Designing a nanobody against a Roizmanbacteria endonuclease

The site on this endonuclease from Candidatus Roizmanbacteria mixes oily side chains with charged ones across strands, a helix and a loop. The chemical problem for a binder is to cover nonpolar surface without stranding polar groups away from water. All structures and binding changes here are a computational model's predictions, not observations.

Target sequence: MHYFYILRCSGNSLYCGQTTSIGRRIKEHNEDPKKSARYTWGRRPVRLVYFEEYKTLSDVLKRELEVKSWTKKKKELLVESWKAGKK

Starting nanobody: QVQLVESGGGLVQPGGSLRLSCAASGFTSSPPYMSWVRQAPGEGFEWVSSILEGGVTNDGDSAKGRFTTSRDDAKNTLYLQMSNLQPEDTGVYYCATPVFGRGGRFRWSWGQGTQVTVSS

Structure prediction before any mutation:
């Protein structure tokens, strides 16, 4: 499985990425300076606030490109749709 | 078919402890994200905590310092260890996980809930 994900950074900004393992990737962002991203490393701690599951790399890359082109407000609306008890 | 079944609720005195379980079945792979959500009588849903594959947790304000979330992937089971329970912790506790359809769109799959009552 391939995952598109959105992280909340410490300054309230959002970071979009893709991975095959959400748990590993979140640990890397917070704990491993060599495997993290420059953007997220300087804005730790980061936490997962949204994700989607795709069967193919092609589909997840298309989604990542699409969402990265959005305004922050539009990304925030997507994060709000993540509703299992989050207010 | 994804199924989530909570257990371990009950009546406990203030200051007491409970351990809730959520048995998960019907997944094609380990769920990357699982959560605990509660609903107090007459109120909306409140997110309690979440856990990722690999054990990374994120706690809501009500859980910090009192509740511990863990998972056992060999048993496909999510746990909530609650301590120092107070009457305001009374409610129905659910586990929930996203289930994905076409185009990456998701819905939340919920268990039936387990009742926690904190009363003297």
């Amino acid at each position: 499985m391939h995952y598109f994900y959105i992280l909340r950074c410490s300054g309230n900004s959002l970071y979009c990425g893709q991975t095959t393992s959400i748990g590993r990737r979140i640990k890397e962002h917070n704990e491993d300076p060599k495997k993290s991203a420059r953007y997220t490393w300087g804005r730790r701690p980061v936490r997962l606030v949204y994700f989607e599951e795709y069967k193919t790399l092609s589909d997840v890359l298309k989604r990542e490109l699409e969402v990265k082109s959005w305004t922050k407000k539009k990304k925030e609306l997507l994060v709000e749709s993540w509703k299992a008890g989050k207010k | 078919q994804v199924q989530l079944v909570e257990s371990g609720g009950g009546l406990v005195q203030p200051g007491g402890s409970l351990r809730l379980s959520c048995a998960a079945s019907g997944f094609t792979s380990s769920p990357p994200y699982m959560s605990w959500v509660r609903q107090a009588p007459g109120e909306g849903f409140e997110w309690v905590s979440s856990i990722l594959e690999g054990g990374v947790t994120n706690d809501g304000d009500s859980a910090k310092g009192r509740f511990t979330t863990s998972r056992d992937d060999a048993k496909n089971t999510l746990y909530l260890q609650m301590s120092n329970l107070q009457p305001e912790d009374t409610g129905v506790y659910y586990c929930a996980t996203p289930v994905f359809g076409r185009g990456g769109r998701f819905r939340w799959s919920w268990g039936q809930g387990t009742q926690v009552t904190v009363s003297s």

Numbering is sequential along each chain, not by an antibody scheme. Every swap is in the binder, and each mutant is made from and compared with the baseline, the best design so far.

Mutant 1. Evaluate p.Tyr33Trp: better binder, worse binder, or equivalent? Result: a far worse binder is predicted. In the baseline, Tyr33 of the binder's CDR1 loop rests against target Phe51 and Trp82. Tryptophan is also aromatic, but the mutant has no reliable placement on the target. The larger ring may not fit the available space.

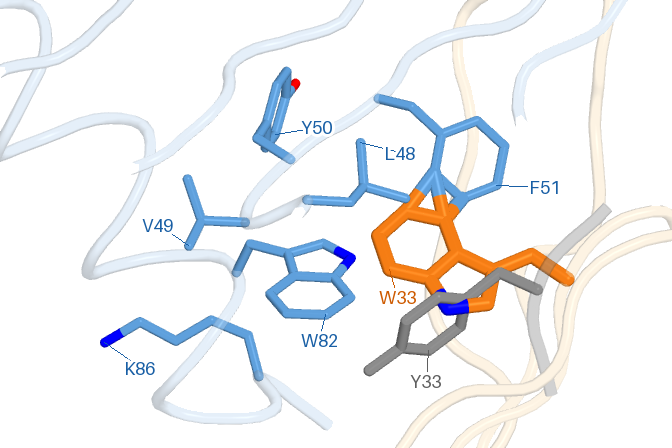
The p.Tyr33Trp swap near target Leu48, Phe51 and Trp82, with the old side chain gray, the new one orange and target residues blue. Only one of the repeated predictions is pictured each time, with dashes for its possible hydrogen bonds; a bond that most other predictions lack is treated as absent in the text.

Mutant 2. Which direction does binding move with p.Gly54Thr plus p.Phe100Tyr? Result: sharply downward, in the prediction. Binder Gly54 in CDR2 hydrogen-bonds through its backbone to target Lys27, while Phe100 in CDR3 lies against target Phe51, Glu52 and Glu53. The swaps add a branched side chain and a ring hydroxyl, respectively. The mutant's position is uncertain, and neither swap can be blamed individually.

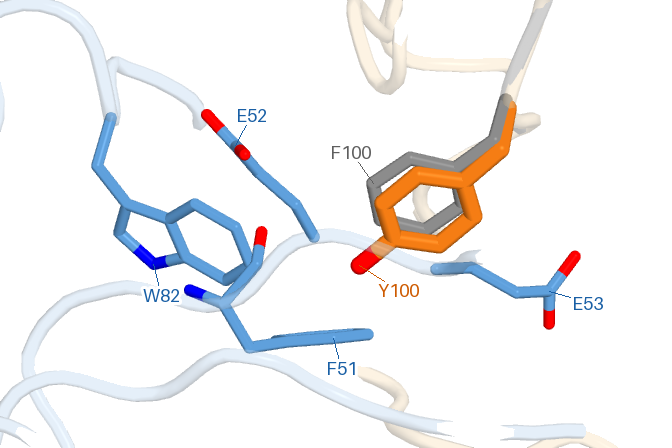
The p.Phe100Tyr swap, overlaid on the baseline pose, with target Phe51, Glu52 and Glu53.

Mutant 3. Does p.Leu52Asp improve binding, or is it a liability? Result: it is predicted to be a major liability. Leu52 in CDR2 nestles against Ile22, Gly23 and Ile26 of the target helix. No dependable complex emerges with aspartate, probably because a carboxylate gives up water there with little in return.

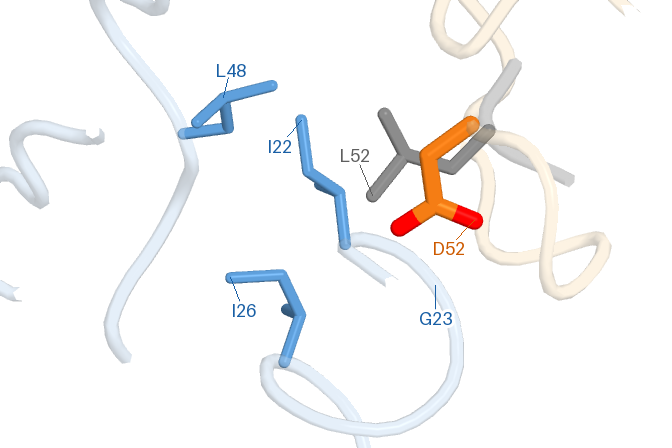
The p.Leu52Asp swap, overlaid on the baseline pose, with target Ile22, Gly23 and Ile26.

Mutant 4. Does p.Pro98Ile with p.Gly104Thr compromise binding? Result: yes, predicted binding is compromised. In CDR3, Pro98 touches target Phe51 and Trp82, while Gly104 only grazes target Glu52, Glu53 and Tyr54. The mutant cannot be placed with confidence. Proline restricts a backbone and glycine permits unusual turns, so either swap could disturb the loop.

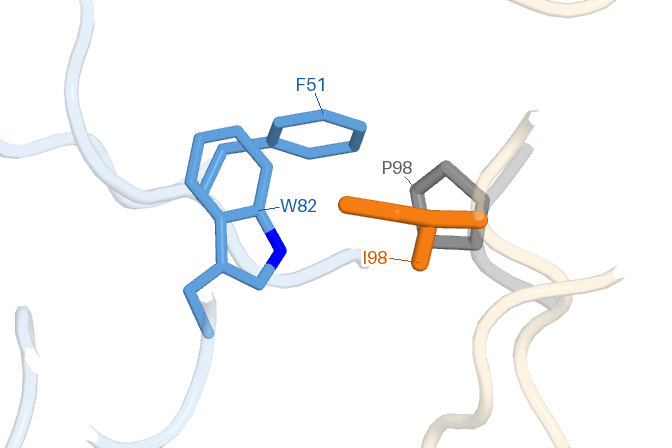
The p.Pro98Ile swap beside target Phe51 and Trp82.

Mutant 5. How does p.Asn58Gln alter the way the binder recognises the target? Result: predicted recognition improves. Asn58 in CDR2 just brushes target Arg47. Glutamine lies against both Arg47 and Leu48 on the target strand and hydrogen-bonds to the Leu48 backbone. One extra methylene apparently brings the same amide within reach of a partner. This mutant becomes the baseline.

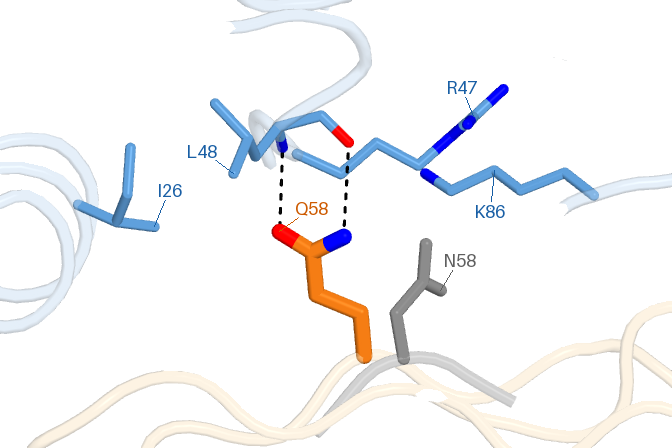
The p.Asn58Gln swap beside target Arg47 and Leu48.

Mutant 6. Evaluate p.Pro32Asp: better, worse, or equivalent? Result: the model predicts a much worse binder. Pro32 in CDR1 sits against the rings of target Tyr3 and Phe51. The aspartate mutant finds no convincing orientation. Charge probably suits this aromatic surface poorly, and the loop also loses proline's stiffness.

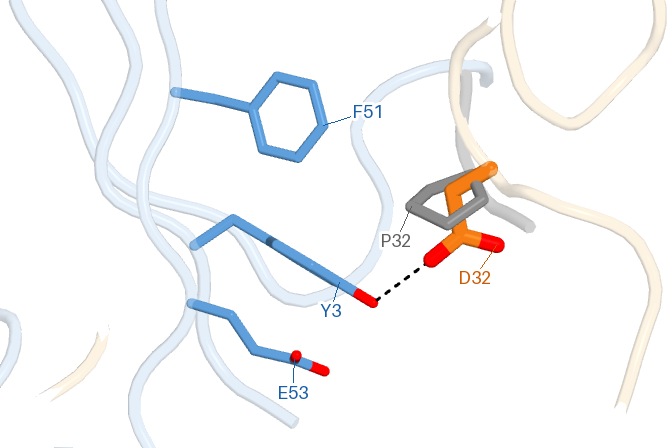
The p.Pro32Asp swap near target Tyr3, Phe51 and Glu53.

Mutant 7. Which way does binding move with p.Gln58Ala? Result: predicted binding moves steeply downward. Binder Gln58 provides contact with target Arg47 and Leu48, including the hydrogen bond to the latter's backbone. Alanine has neither the reach nor the amide, and its complex is poorly defined. This supports the inference that glutamine's length and polar tip matter.

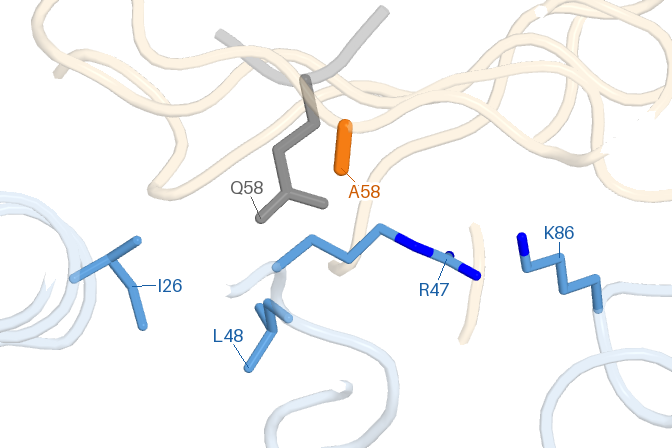
The p.Gln58Ala swap beside target Arg47 and Leu48.

Mutant 8. Does p.Trp108Thr improve binding, or is it a liability? Result: a severe liability, according to the model. Trp108 in CDR3 leans on Trp82 and Ala84 in the target loop and hydrogen-bonds to the Trp82 backbone. Threonine keeps no consistent contact with the target. It seems too small to span the gap that the indole ring fills.

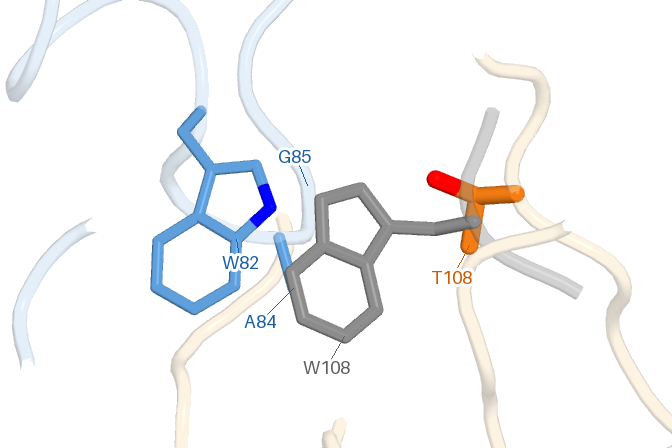
The p.Trp108Thr swap near target Trp82, Ala84 and Gly85.

Mutant 9. Does p.Tyr33Arg compromise binding? Result: yes, predicted binding is badly compromised. In this baseline, binder Tyr33 contacts target Leu48 as well as Phe51 and Trp82. Arginine can stack on aromatic rings, but no trustworthy arrangement appears here. A flexible, charged chain is probably a poor substitute for a ring among these nonpolar neighbours.

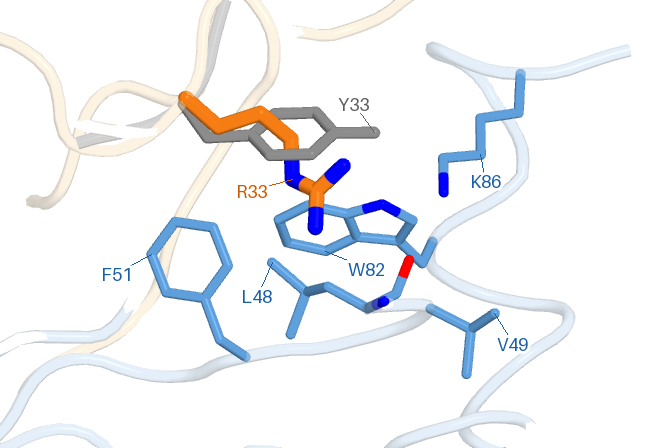
The p.Tyr33Arg swap, overlaid on the baseline pose, with target Leu48, Phe51 and Trp82.

Mutant 10. How does p.Tyr33Phe with p.Pro98Arg alter recognition? Result: predicted recognition worsens greatly. Binder Phe33 keeps tyrosine's contacts with target Leu48, Phe51 and Trp82. Binder Arg98 still touches target Phe51 and Trp82, and adds a hydrogen bond to the Phe51 backbone. The contacts do not explain the decline. The missing hydroxyl, the lost proline or a partly buried charge could each contribute.

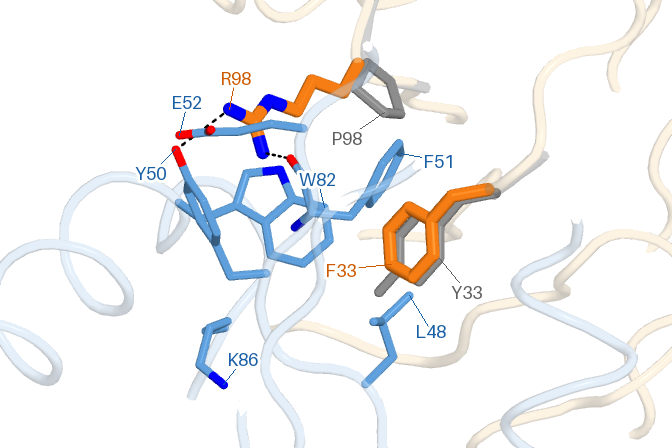
The p.Tyr33Phe and p.Pro98Arg swaps near target Leu48, Phe51 and Trp82.

Mutant 11. Evaluate p.Tyr33Trp with p.Gln58Arg: better, worse, or equivalent? Result: a far worse binder, by prediction. Binder Tyr33 and Gln58 both touch target Leu48, with Tyr33 also meeting Phe51 and Trp82, and Gln58 meeting Arg47. The mutant has no secure placement. Arginine could repel target Arg47, but Trp33 alone was already very costly, so little can be concluded about Arg58.

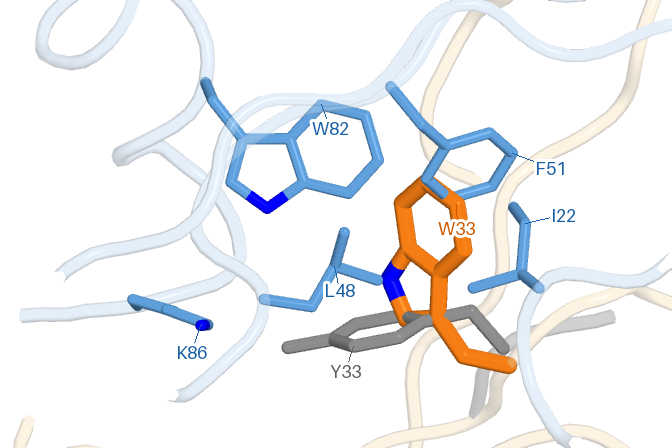
The p.Tyr33Trp swap, overlaid on the baseline pose, with target Leu48, Phe51 and Trp82.

Mutant 12. Which direction does binding move with p.Phe100Ile? Result: downward, the model predicts. Binder Phe100 spreads over target Phe51, Glu52, Glu53 and Trp82, whereas isoleucine only skims Glu53. Binder Phe106 shifts from target Tyr50 and Trp82 to Phe51 and Glu52, and framework Phe45 picks up target Lys87. These new contacts apparently cannot replace a flat ring lying along the strand.

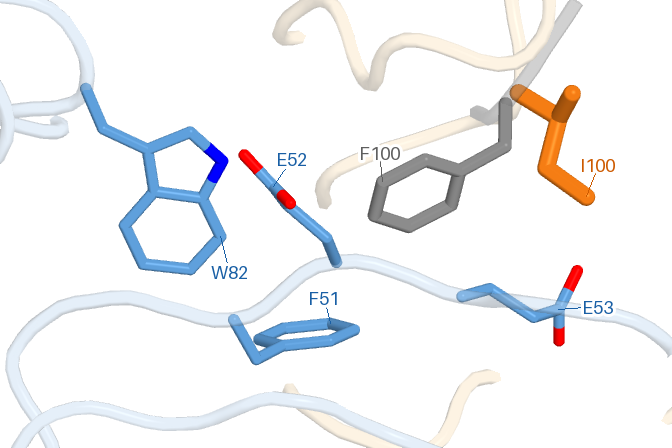
The p.Phe100Ile swap near target Phe51, Glu52, Glu53 and Trp82.

Mutant 13. Does p.Leu52Trp improve binding, or is it a liability? Result: a serious liability is predicted. Binder Leu52 fits against target Ile22, Gly23 and Ile26, while the tryptophan mutant cannot be positioned reliably. Taken with the aspartate mutant, this suggests that the helix needs a partner both nonpolar and modest in size.

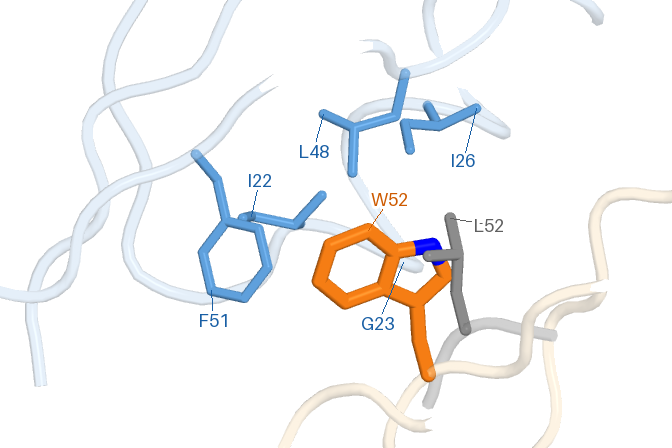
The p.Leu52Trp swap near target Ile22, Gly23 and Ile26.

Mutant 14. Does p.Glu53Asp compromise binding? Result: it doesn't; it is predicted to strengthen it. Binder Glu53 in CDR2 hydrogen-bonds to target Ser21 and the backbone of Gly23, at the start of the helix. Aspartate keeps both bonds, while binder Pro98 loses contact with target Trp82. The contacts show no obvious gain, though a shorter chain may give up less freedom on binding. This mutant becomes the baseline.

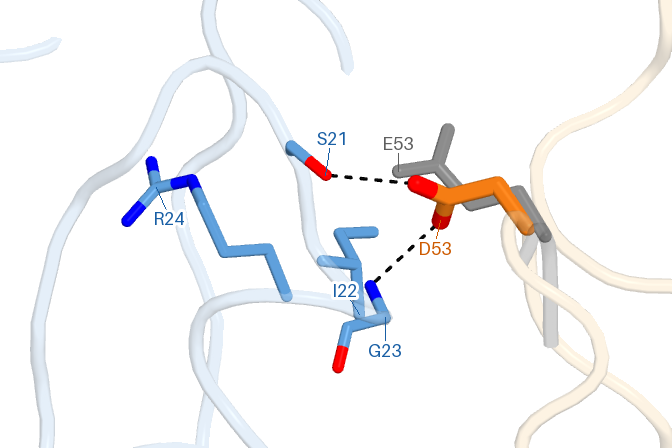
The p.Glu53Asp swap beside target Ser21, Ile22 and Gly23.

Mutant 15. How does p.Phe100Lys alter recognition? Result: recognition worsens in the model. Lysine trades the ring's contact with target Phe51, Glu52 and Glu53 for a salt bridge to Glu53. Binder Phe106 leaves target Tyr50 and Trp82 for Phe51, while binder Trp47 gains target Arg47 and binder Pro98 regains Trp82. The charge pair, probably exposed to water, seems worth less than the lost packing.

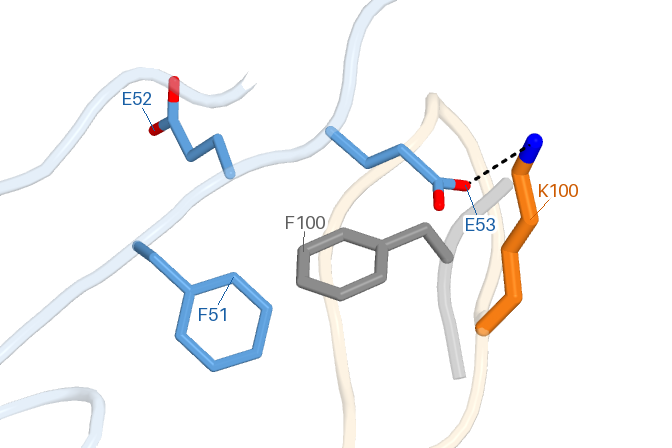
The p.Phe100Lys swap near target Phe51, Glu52 and Glu53.

Mutant 16. Evaluate p.Phe100Leu: better, worse, or equivalent? Result: a worse binder is predicted. Where binder Phe100 covers target Phe51, Glu52 and Glu53, leucine makes only glancing contact with Glu53. Binder Phe106 again leaves target Tyr50, this time for Phe51 and Glu52. Oiliness alone seems insufficient, and the ring at position 100 may also keep its CDR3 neighbour in place.

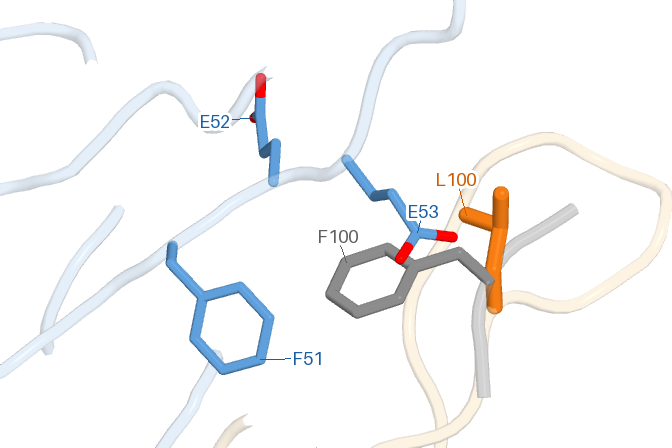
The p.Phe100Leu swap near target Phe51, Glu52 and Glu53.

Mutant 17. Which direction does binding move with p.Gly54Tyr plus p.Phe106Tyr? Result: upward, in the prediction. Binder Gly54 has no lasting target contact in this baseline, whereas tyrosine there lies against target Arg24, a residue well suited to meeting a ring. Binder Tyr106 preserves phenylalanine's contacts with target Tyr50 and Trp82, while binder Leu52 loses target Gly23 and Ile26. The arginine contact is a plausible benefit, but neither swap is tested alone. Both enter the baseline.

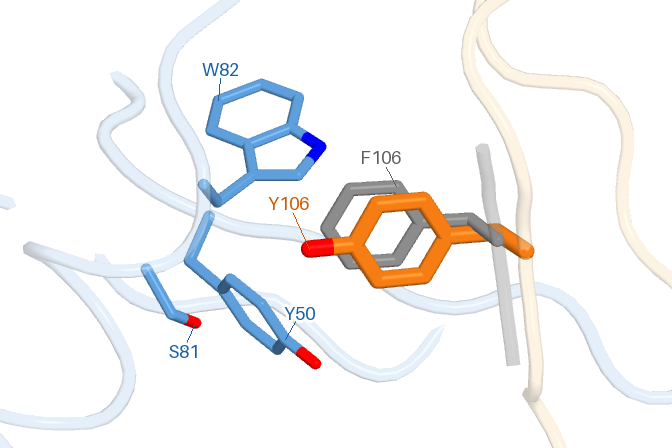
The p.Phe106Tyr swap near target Tyr50, Ser81 and Trp82.

Mutant 18. Does p.Tyr33Ser improve binding, or is it a liability? Result: it is a heavy liability in the model. Serine keeps a hydroxyl but drops the ring with which binder Tyr33 meets target Leu48, Phe51 and Trp82. No well-defined complex results, plausibly because those side chains are left uncovered.

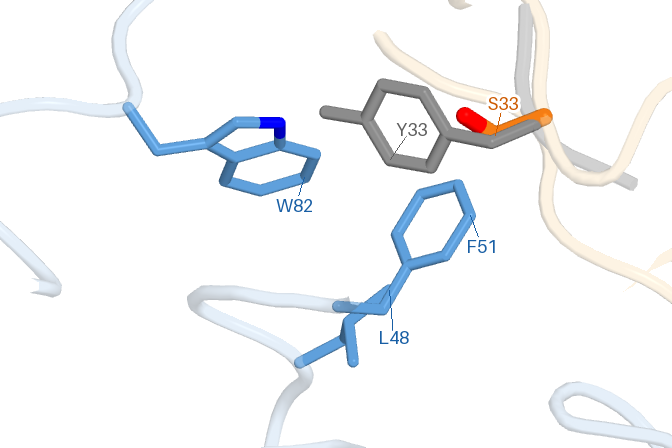
The p.Tyr33Ser swap, overlaid on the baseline pose, with target Leu48, Phe51 and Trp82.

The best design overall is mutant 17, carrying p.Glu53Asp, p.Gly54Tyr, p.Asn58Gln and p.Phe106Tyr. It is predicted to bind far better than the starting nanobody, and its interface is modelled with confidence.

Final nanobody: QVQLVESGGGLVQPGGSLRLSCAASGFTSSPPYMSWVRQAPGEGFEWVSSILDYGVTQDGDSAKGRFTTSRDDAKNTLYLQMSNLQPEDTGVYYCATPVFGRGGRYRWSWGQGTQVTVSS

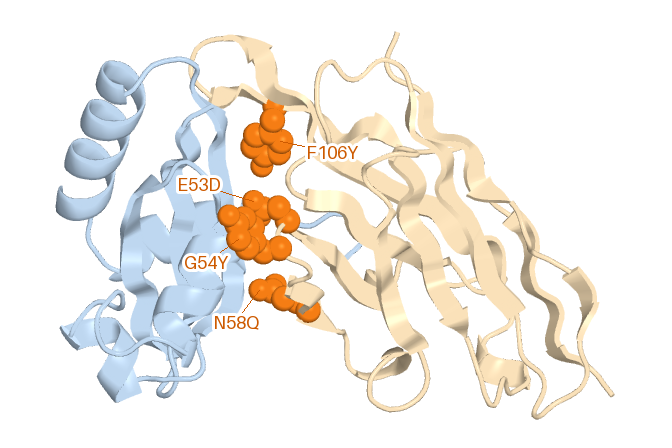
The whole final complex, with the target pale blue, the binder pale orange and side chains that differ from the start as orange spheres.

For this target, the predictions favor well-fitted rings around its Phe51 and Trp82. On the binder, that means tyrosine at 33, phenylalanine at 100 and tryptophan at 108, with proline retained at 32. Pro98 is also worth keeping, although it is only ever replaced alongside another swap. Binder position 106 holds an aromatic ring against target Tyr50 and Trp82.

In CDR2, the predictions favor leucine at 52 against target Ile22, aspartate at 53 for target Ser21 and the Gly23 backbone, and glutamine at 58 to reach the target's Leu48 backbone. Tyrosine at binder position 54, against target Arg24, is supported only in combination with Tyr106.

They argue against charge at binder positions 32, 33 and 52, extra bulk at 33 and 52, and small side chains at 33, 58 and 108. They also discourage giving up the ring at 100, even in exchange for a salt bridge.